The target is an acyl carrier protein from Bacillaceae.

Target sequence: MEINNECFIKILKQFVKQDIEDNWETNLGDLGIDSMASIEVLLEIEENYNISFPDELLTADTFSSAKSLWESLELLLVNEGSENEGIV

Starting nanobody, numbered sequentially along the chain: EVQLQESGGGLVQAGGSLRLSCAASGRTRGILKMGWFRQAPGKEREFVAEILWLSGITYYADSVKGRFTISRDNAKNTVYLQMNSLKPEDTAVYYCAANRGFDEDSYYWGQGTQVTVSS

Predicted complex (target, then binder):
């Protein structure tokens, strides 16, 4: 099953005026996402993707850019689906 | 326990093209990303390109942007690297790489395929 980042980008556009795709690696704080907005972004992502970020991923590095945040999200999606079904 | 099998390397003249393939087998569920690194004699292994498995998002080293294209076929667990406009500086052993998660022990490497670009 393939996924795309359209939903993720739509979430970020609620908080950032700049084009997310042109700013994929740009620091999110430099795009205007402060501590409060980061919490709101996290909650929107968890709700829309039906996942929970473990404490190990709730770091400044994870939220440093759209790229970092997306890779952490995709890692969770790959591991939750695969490990639950693929071992036995 | 992921095995990676590269193919497609060879000798080509500058300006030419090659297409590398890398098939993953074994315990392939949970692969986060696959990609290519290369190593020229006397140099450190360097990143070339990678693709995220579920989303298909790609990343490239600056030195290959616009000339190389990475793609994948999820059904075959295979990644491809189309190399166009090849330069002598692209001469290296190209290694396929796969990553299954955050754990460093999840990184797997192929044995490499030689690409030689003559002037």
């Amino acid at each position: 099953m393939e996924i795309n980042n359209e939903c993720f980008i739509k979430i970020l556009k609620q908080f950032v005026k700049q084009d997310i795709e042109d700013n994929w690696e740009t620091n999110l704080g430099d795009l205007g996402i402060d501590s409060m907005a980061s919490i709101e972004v996290l909650l929107e992502i968890e709700e829309n993707y039906n996942i929970s970020f473990p404490d190990e991923l709730l770091t400044a590095d994870t939220f440093s850019s759209a790229k970092s945040l997306w890779e952490s999200l995709e890692l969770l999606l790959v591991n939750e689906g695969s490990e639950n079904e693929g071992i036995v | 326990e992921v095995q990676l099998q590269e193919s497609g390397g060879g000798l080509v003249q500058a300006g030419g093209s090659l297409r590398l393939s890398c098939a993953a087998s074994g315990r392939t569920r949970g692969i986060l990303k696959m990609g290519w690194f290369r190593q020229a004699p006397g140099k450190e292994r360097e990143f070339v390109a990678e693709i995220l498995w579920l989303s298909g998002i790609t990343y490239y080293a600056d030195s290959v942007k616009g000339r190389f294209t990475i793609s994948r076929d999820n059904a075959k667990n295979t990644v491809y690297l189309q190399m166009n406009s090849l330069k002598p500086e692209d001469t290296a052993v190209y290694y396929c790489a796969a990553n299954r998660g955050f754990d460093e022990d999840s990184y797997y490497w192929g044995q490499g395929t030689q690409v030689t670009v003559s002037s």

All structures and binding effects are computed rather than measured, and they may be mistaken.

Round 1 combines L32D in CDR1, L52R in CDR2 and F102Y in CDR3, and predicted binding is reduced. Each replacement makes a hydrophobic position more polar. Neither the variant nor the starting design is placed reliably on the target, so contacts cannot explain the difference. The starting design remains the running best.

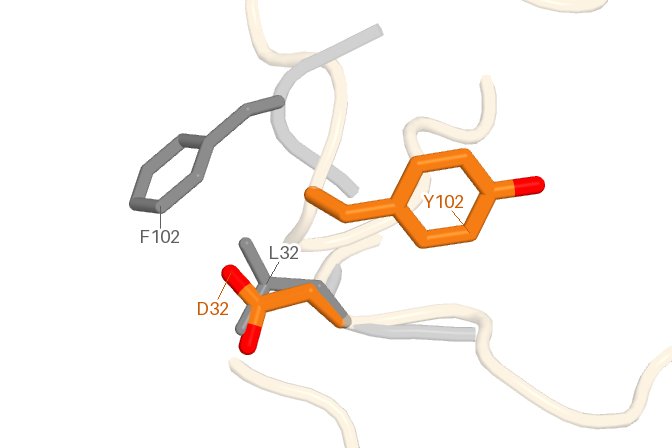
F102Y and L32D, with no target residue near enough to draw; close-ups show old side chains in gray, new ones in orange and target residues in blue. Each close-up shows one of several predicted models, with close polar atoms joined by dashes; the description keeps to bonds found in a majority of the models.

In round 2, K33R in CDR1 with L52R in CDR2 is expected to reduce affinity. The pair adds positive charge, which might suit an acidic target, but no defined binding mode emerges.

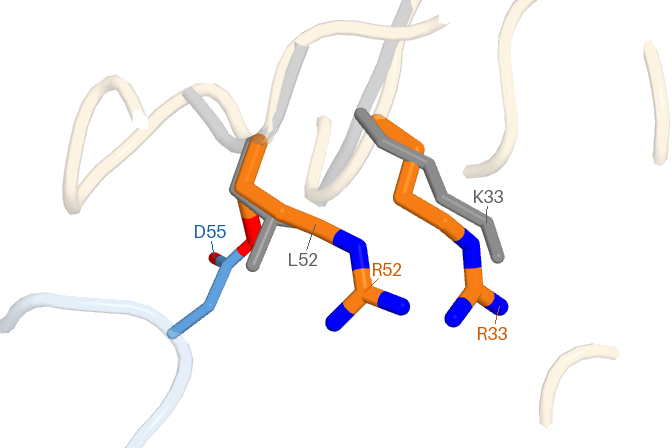
L52R and K33R, shown with target Asp55.

Round 3 pairs L32N in CDR1 with D103S in CDR3, and predicted binding is reduced. Small, neutral polar side chains take the place of a hydrophobic one and an acidic one, and the binder's position stays uncertain.

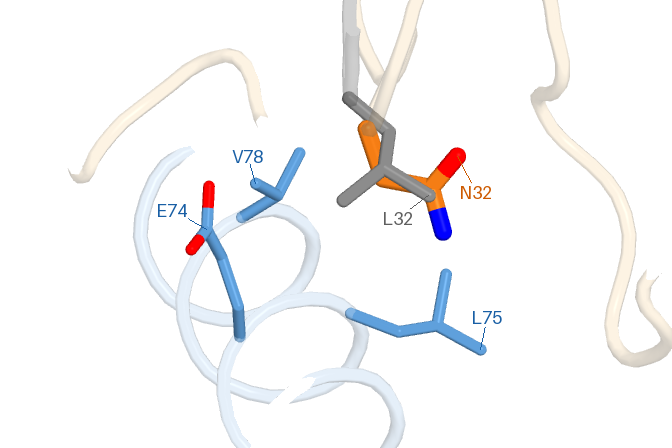
L32N, shown with target Glu74, Leu75 and Val78.

Round 4 makes K33H in CDR1 with L54I and I57T in CDR2, which together are expected to reduce affinity. CDR1 loses positive charge and CDR2 some hydrophobic surface, with no dependable contacts to interpret.

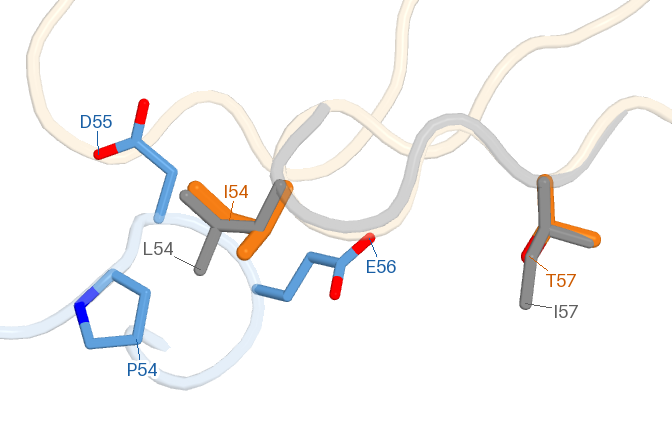
L54I and I57T, shown with target Pro54, Asp55 and Glu56.

With K33R in CDR1 and F102L and D103S in CDR3, round 5 reduces predicted binding. CDR3 gives up an aromatic ring and a negative charge, and the complex remains poorly defined.

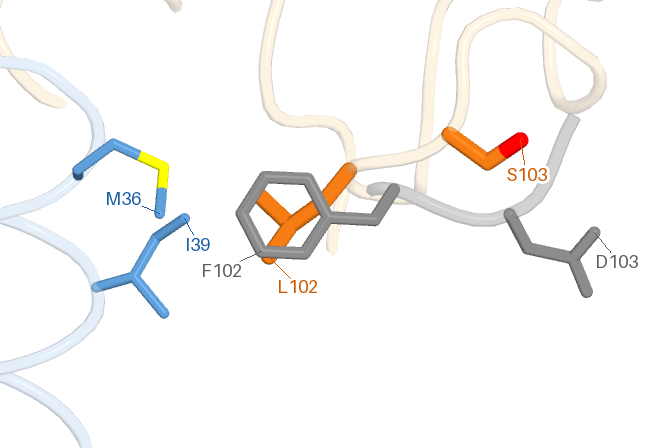
F102L and D103S, shown with target Met36 and Ile39.

Round 6 introduces R27F and G30Y in CDR1 and R100S in CDR3, and affinity is expected to fall. Removing two arginines and adding two aromatic rings does not settle the binder on any site.

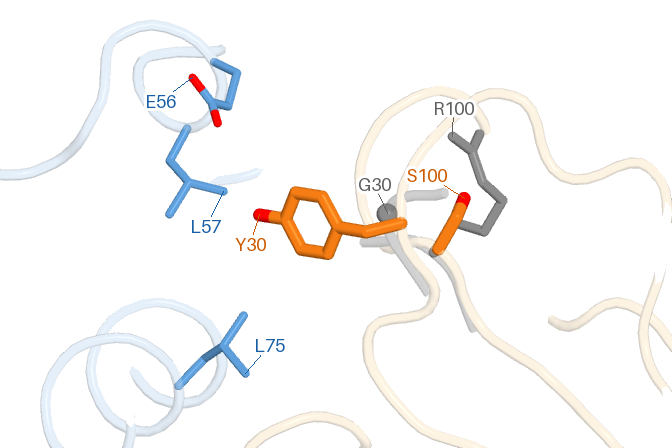
G30Y and R100S, shown with target Glu56, Leu57 and Leu75.

For round 7, the replacements are G30R, L52R and E104P, one in each CDR, and predicted binding is reduced. The binder becomes considerably more positive without finding a reliable orientation, which suggests that opposite overall charge is not sufficient.

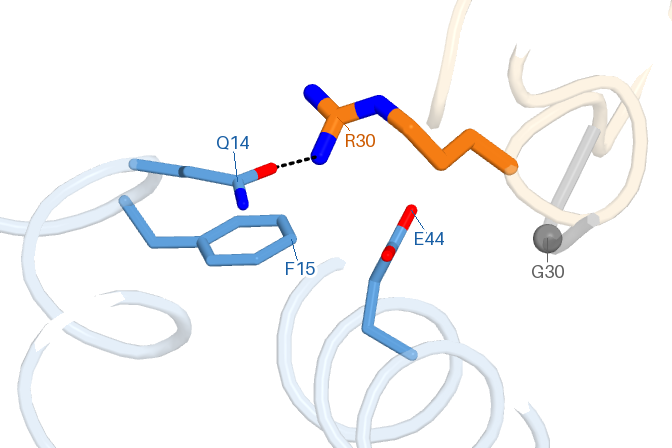
G30R, shown with target Gln14, Phe15 and Glu44.

Round 8 joins L52I and I57T in CDR2 to G101E in CDR3, a set expected to reduce affinity. Branching near the backbone at position 52 and the loss of a glycine could restrict the loops, but the model is too uncertain to show a cause.

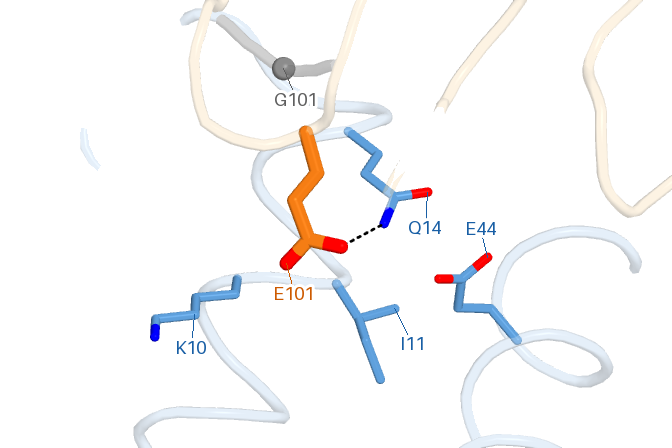
G101E, shown with target Lys10, Ile11, Gln14 and Glu44.

Round 9 makes E50D and W53Y in CDR2, and predicted binding is greatly improved. The binder now takes a defined position against the target helix that carries Glu71, Glu74 and Val78. Its Tyr53 forms a backbone hydrogen bond to target Glu74, while its Asp50 has no persistent target contact.

The shorter acid at position 50 may act indirectly, perhaps by keeping negative charge farther from the target's glutamates, but the two effects cannot be separated. Both replacements are carried forward in the new running best.

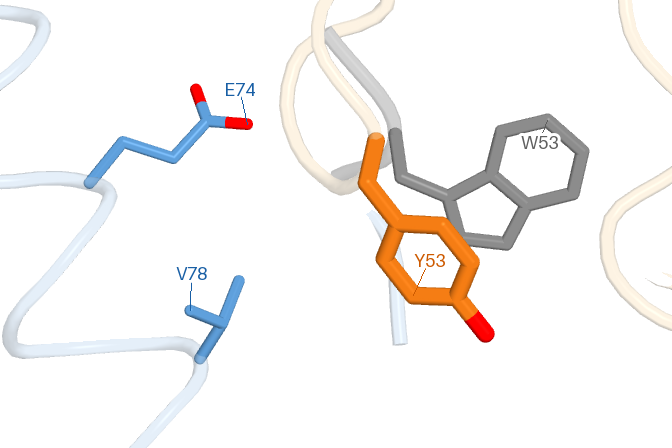
W53Y, shown with target Glu74 and Val78.

In round 10, R29K and I31V in CDR1 are combined with N99R in CDR3, and predicted binding is sharply reduced. In the running best, binder Arg29 rests against target Ser82, Ile31 grazes target Val78, and Asn99 makes no lasting contact. The variant loses its defined placement. These modest contacts do not explain so large a drop, and none of the replacements is kept.

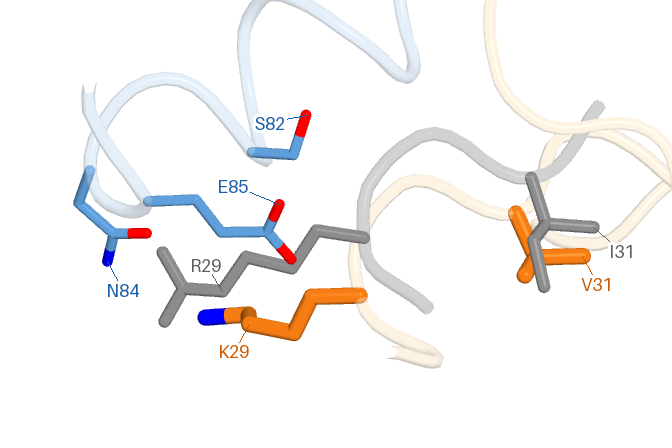
R29K and I31V, shown with target Ser82, Asn84 and Glu85.

Round 11 combines K33A in CDR1, Y53W in CDR2 and N99R in CDR3, and is expected to enhance affinity. Binder Lys33 had formed a salt bridge with target Glu71. Ala33 makes no steady contact, and Arg99 takes over that bridge. The restored Trp53 keeps the backbone hydrogen bond to target Glu74, so this bond does not require tyrosine. Elsewhere, binder Tyr59 gains a hydrogen bond to target Glu71, and binder Phe102 loses contact with target Leu57.

Arg99 also appeared in round 10, where Lys33 was still present. One possible reading is that the two positive side chains compete near target Glu71 and that alanine makes room, although the variants differ at other positions too. This design becomes the running best.

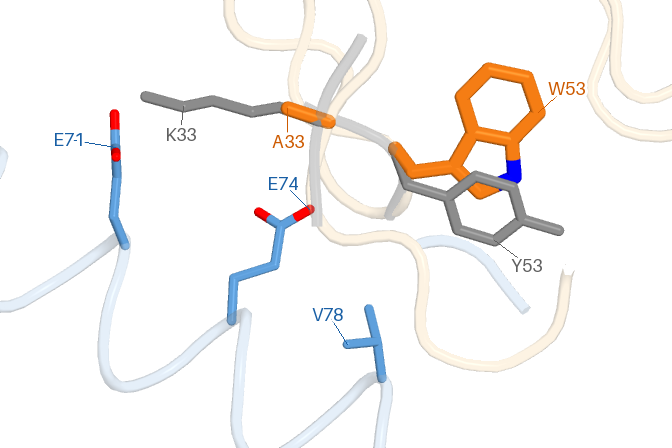
Y53W and K33A, shown with target Glu71, Glu74 and Val78.

Round 12 brings R29T and G30R in CDR1 together with R100G in CDR3, and a large reduction in affinity is expected. Beforehand, binder Arg29 lightly brushes target Val78 and the Glu80 to Ser82 loop, Gly30 skims target Val78 and Asn79, and Arg100 just reaches target Leu75. Afterwards the binder cannot be positioned with confidence. Arginine may be too large for position 30, at the end of the target helix, though the other replacements could contribute.

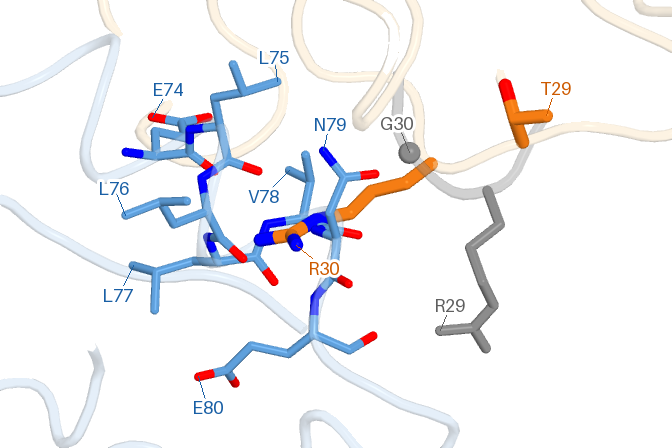
G30R and R29T on the earlier design's pose, shown with target Glu74 through Glu80.

With L32S in CDR1 and D103S and E104P in CDR3, round 13 greatly reduces predicted binding. Binder Leu32 lies against target Glu74 and Leu75, whereas Asp103 and Glu104 have no persistent target contacts. The variant has no well-defined interface. Serine probably cannot supply the nonpolar surface that leucine offers this helix, and proline may also distort CDR3.

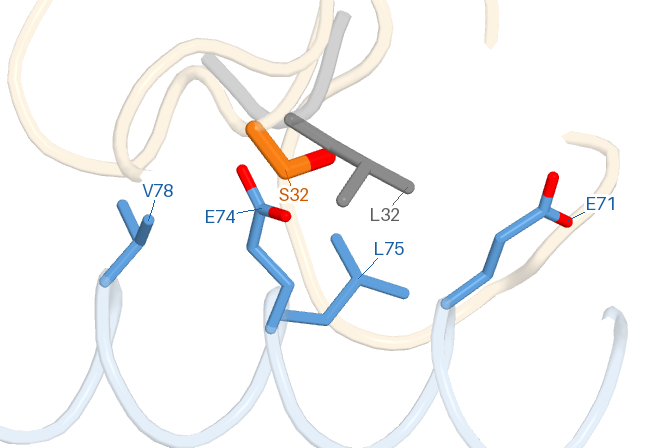
L32S, shown with target Glu71, Glu74, Leu75 and Val78.

Round 14 tests L52F in CDR2 with F102M in CDR3, and predicted binding is strongly reduced. Binder Leu52 fits against target Glu71 and Glu74, and the ring of Phe102 covers target Glu71, Ser72 and Leu75. Both positions stay hydrophobic, yet the binding mode becomes uncertain. Shape therefore appears to matter: phenylalanine may crowd position 52, or flexible methionine may be a poor substitute for a flat ring.

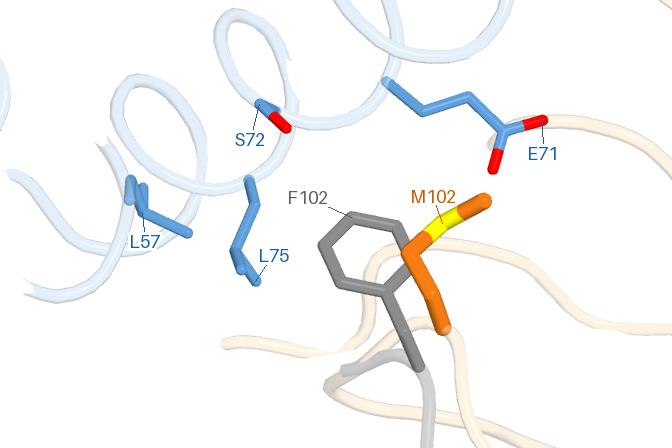
F102M on the earlier design's pose, shown with target Leu57, Glu71, Ser72 and Leu75.

The replacements in round 15 are G30Q in CDR1 and L54M and S55F in CDR2, which are expected to reduce affinity substantially. In the running best, binder Leu54 nestles among target Met1, Ile3, Glu74, Leu77 and Val78. It also forms a main-chain-to-main-chain hydrogen bond with target Ile3 and a backbone hydrogen bond to target Glu74. Binder Ser55 sits against target Trp70 and bonds to Glu74 through both backbone and side chain.

The variant has no reliable placement. Phenylalanine removes the serine hydroxyl and adds bulk to a closely fitted turn, which is a plausible cause. Methionine may also fit less well than leucine, and glutamine enlarges position 30 near target Val78 and Asn79.

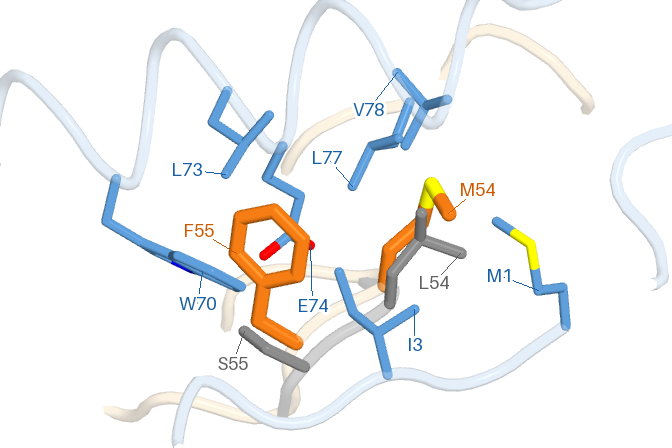
L54M and S55F on the earlier design's pose, shown with target Met1, Ile3, Trp70, Glu74, Leu77 and Val78.

Round 16 combines R29K and I31V in CDR1 with D103S in CDR3, and predicted binding is improved. Binder Lys29 keeps the light contacts that arginine made with target Val78, Glu80 and Ser82, though not with Gly81. Val31 grazes target Val78 as isoleucine did, and position 103 has no steady contact before or after.

The contacts do not account for the gain, although removing an aspartate may ease long-range repulsion from the acidic target. Each of these replacements appeared earlier in a variant that fared worse, so their value seems to depend on the rest of the sequence. All three are carried into the new running best.

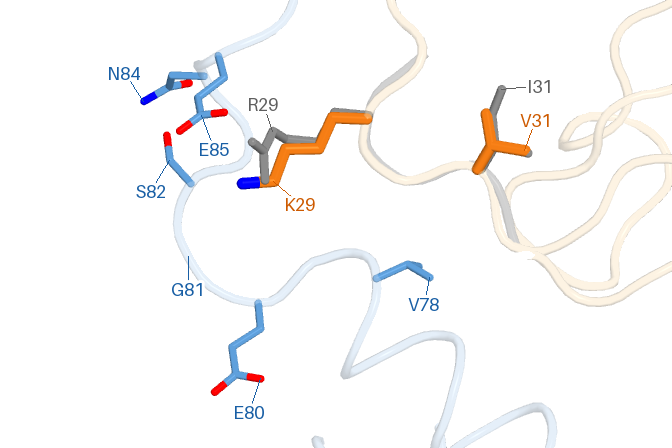
R29K and I31V, shown with target Val78, Glu80, Gly81 and Ser82.

In round 17, G30K in CDR1 and G101L in CDR3 are expected to reduce affinity greatly. Binder Gly30 lies just against target Val78 and Asn79, and Gly101 just against target Leu75. With side chains added, the model no longer settles on an interface. One or both glycines may permit a close approach or a loop conformation that larger residues cannot.

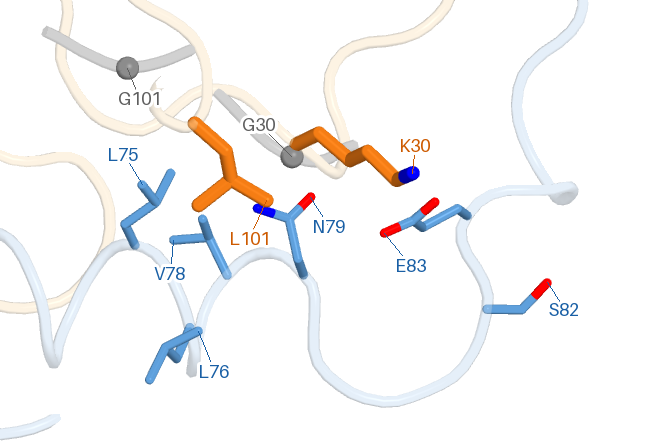
G30K and G101L on the earlier design's pose, shown with target Leu75, Val78, Asn79 and Ser82.

Round 18 makes R27I and G30D in CDR1 with Y59F in CDR2, and predicted binding is markedly reduced. Binder Arg27 has no stable target contact, Gly30 skims target Val78 and Asn79, and Tyr59 leans on target Lys67 while hydrogen bonding to target Trp24 and Glu71. The variant's placement is unresolved. Phenylalanine lacks the hydroxyl for those bonds, and aspartate adds bulk and negative charge near an acidic stretch of the target, so either could contribute.

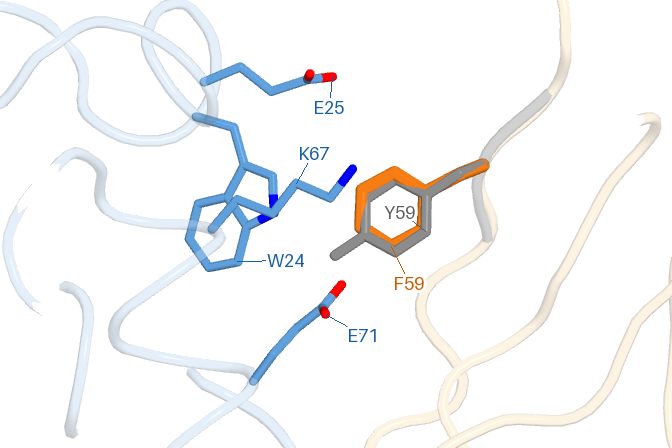
Y59F on the earlier design's pose, shown with target Trp24, Glu25, Lys67 and Glu71.

The best design overall is that of round 16, which differs from the start by R29K, I31V, K33A, E50D, N99R and D103S. Its predicted binding is greatly improved over the start, and its interface is modelled with moderate confidence.

Final sequence: EVQLQESGGGLVQAGGSLRLSCAASGRTKGVLAMGWFRQAPGKEREFVADILWLSGITYYADSVKGRFTISRDNAKNTVYLQMNSLKPEDTAVYYCAARRGFSEDSYYWGQGTQVTVSS

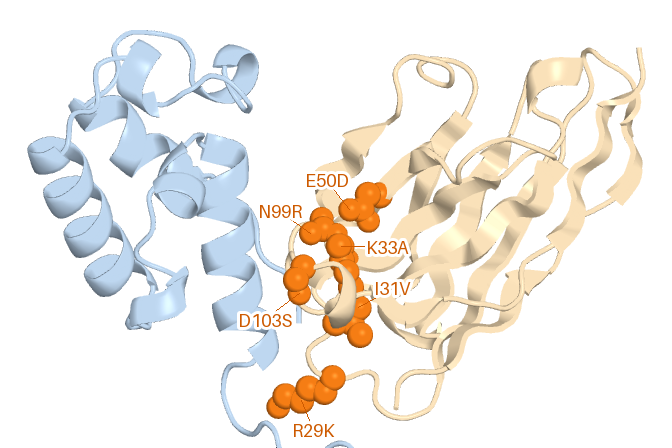
The whole final complex, with the target in pale blue, the binder in pale orange and side chains that differ from the start as orange spheres.

The predictions favor a binder that covers the target's helical surface from Lys67 to Val78 and reaches its N-terminus. Target Glu74 takes hydrogen bonds from the backbone of binder residues 53 to 55 and from the small hydroxyl side chain of Ser55. Target Glu71 pairs with a positive side chain, best supplied by Arg99 alongside a small Ala33, and with the hydroxyl of binder Tyr59, which also bonds to target Trp24. Framework Arg72 of the binder adds a salt bridge to target Glu2.

Around these polar contacts, the models prefer closely fitted hydrophobic side chains: binder Leu54 among target Met1, Ile3, Leu77 and Val78; Ile57 against target Asn5 and Trp70; Leu32 and Leu52 along the helix; and aromatic Phe102 over target Ser72 and Leu75. The shorter Asp50 is present in every design with a defined interface, though no direct contact explains its role.

The predictions disfavor side chains at binder Gly30 and Gly101, polar residues at position 32, added bulk at 52 or 55, loss of the Tyr59 hydroxyl or the Phe102 ring, and possibly Lys33 together with Arg99. Because every round changed several residues at once, these preferences are inferred from combinations.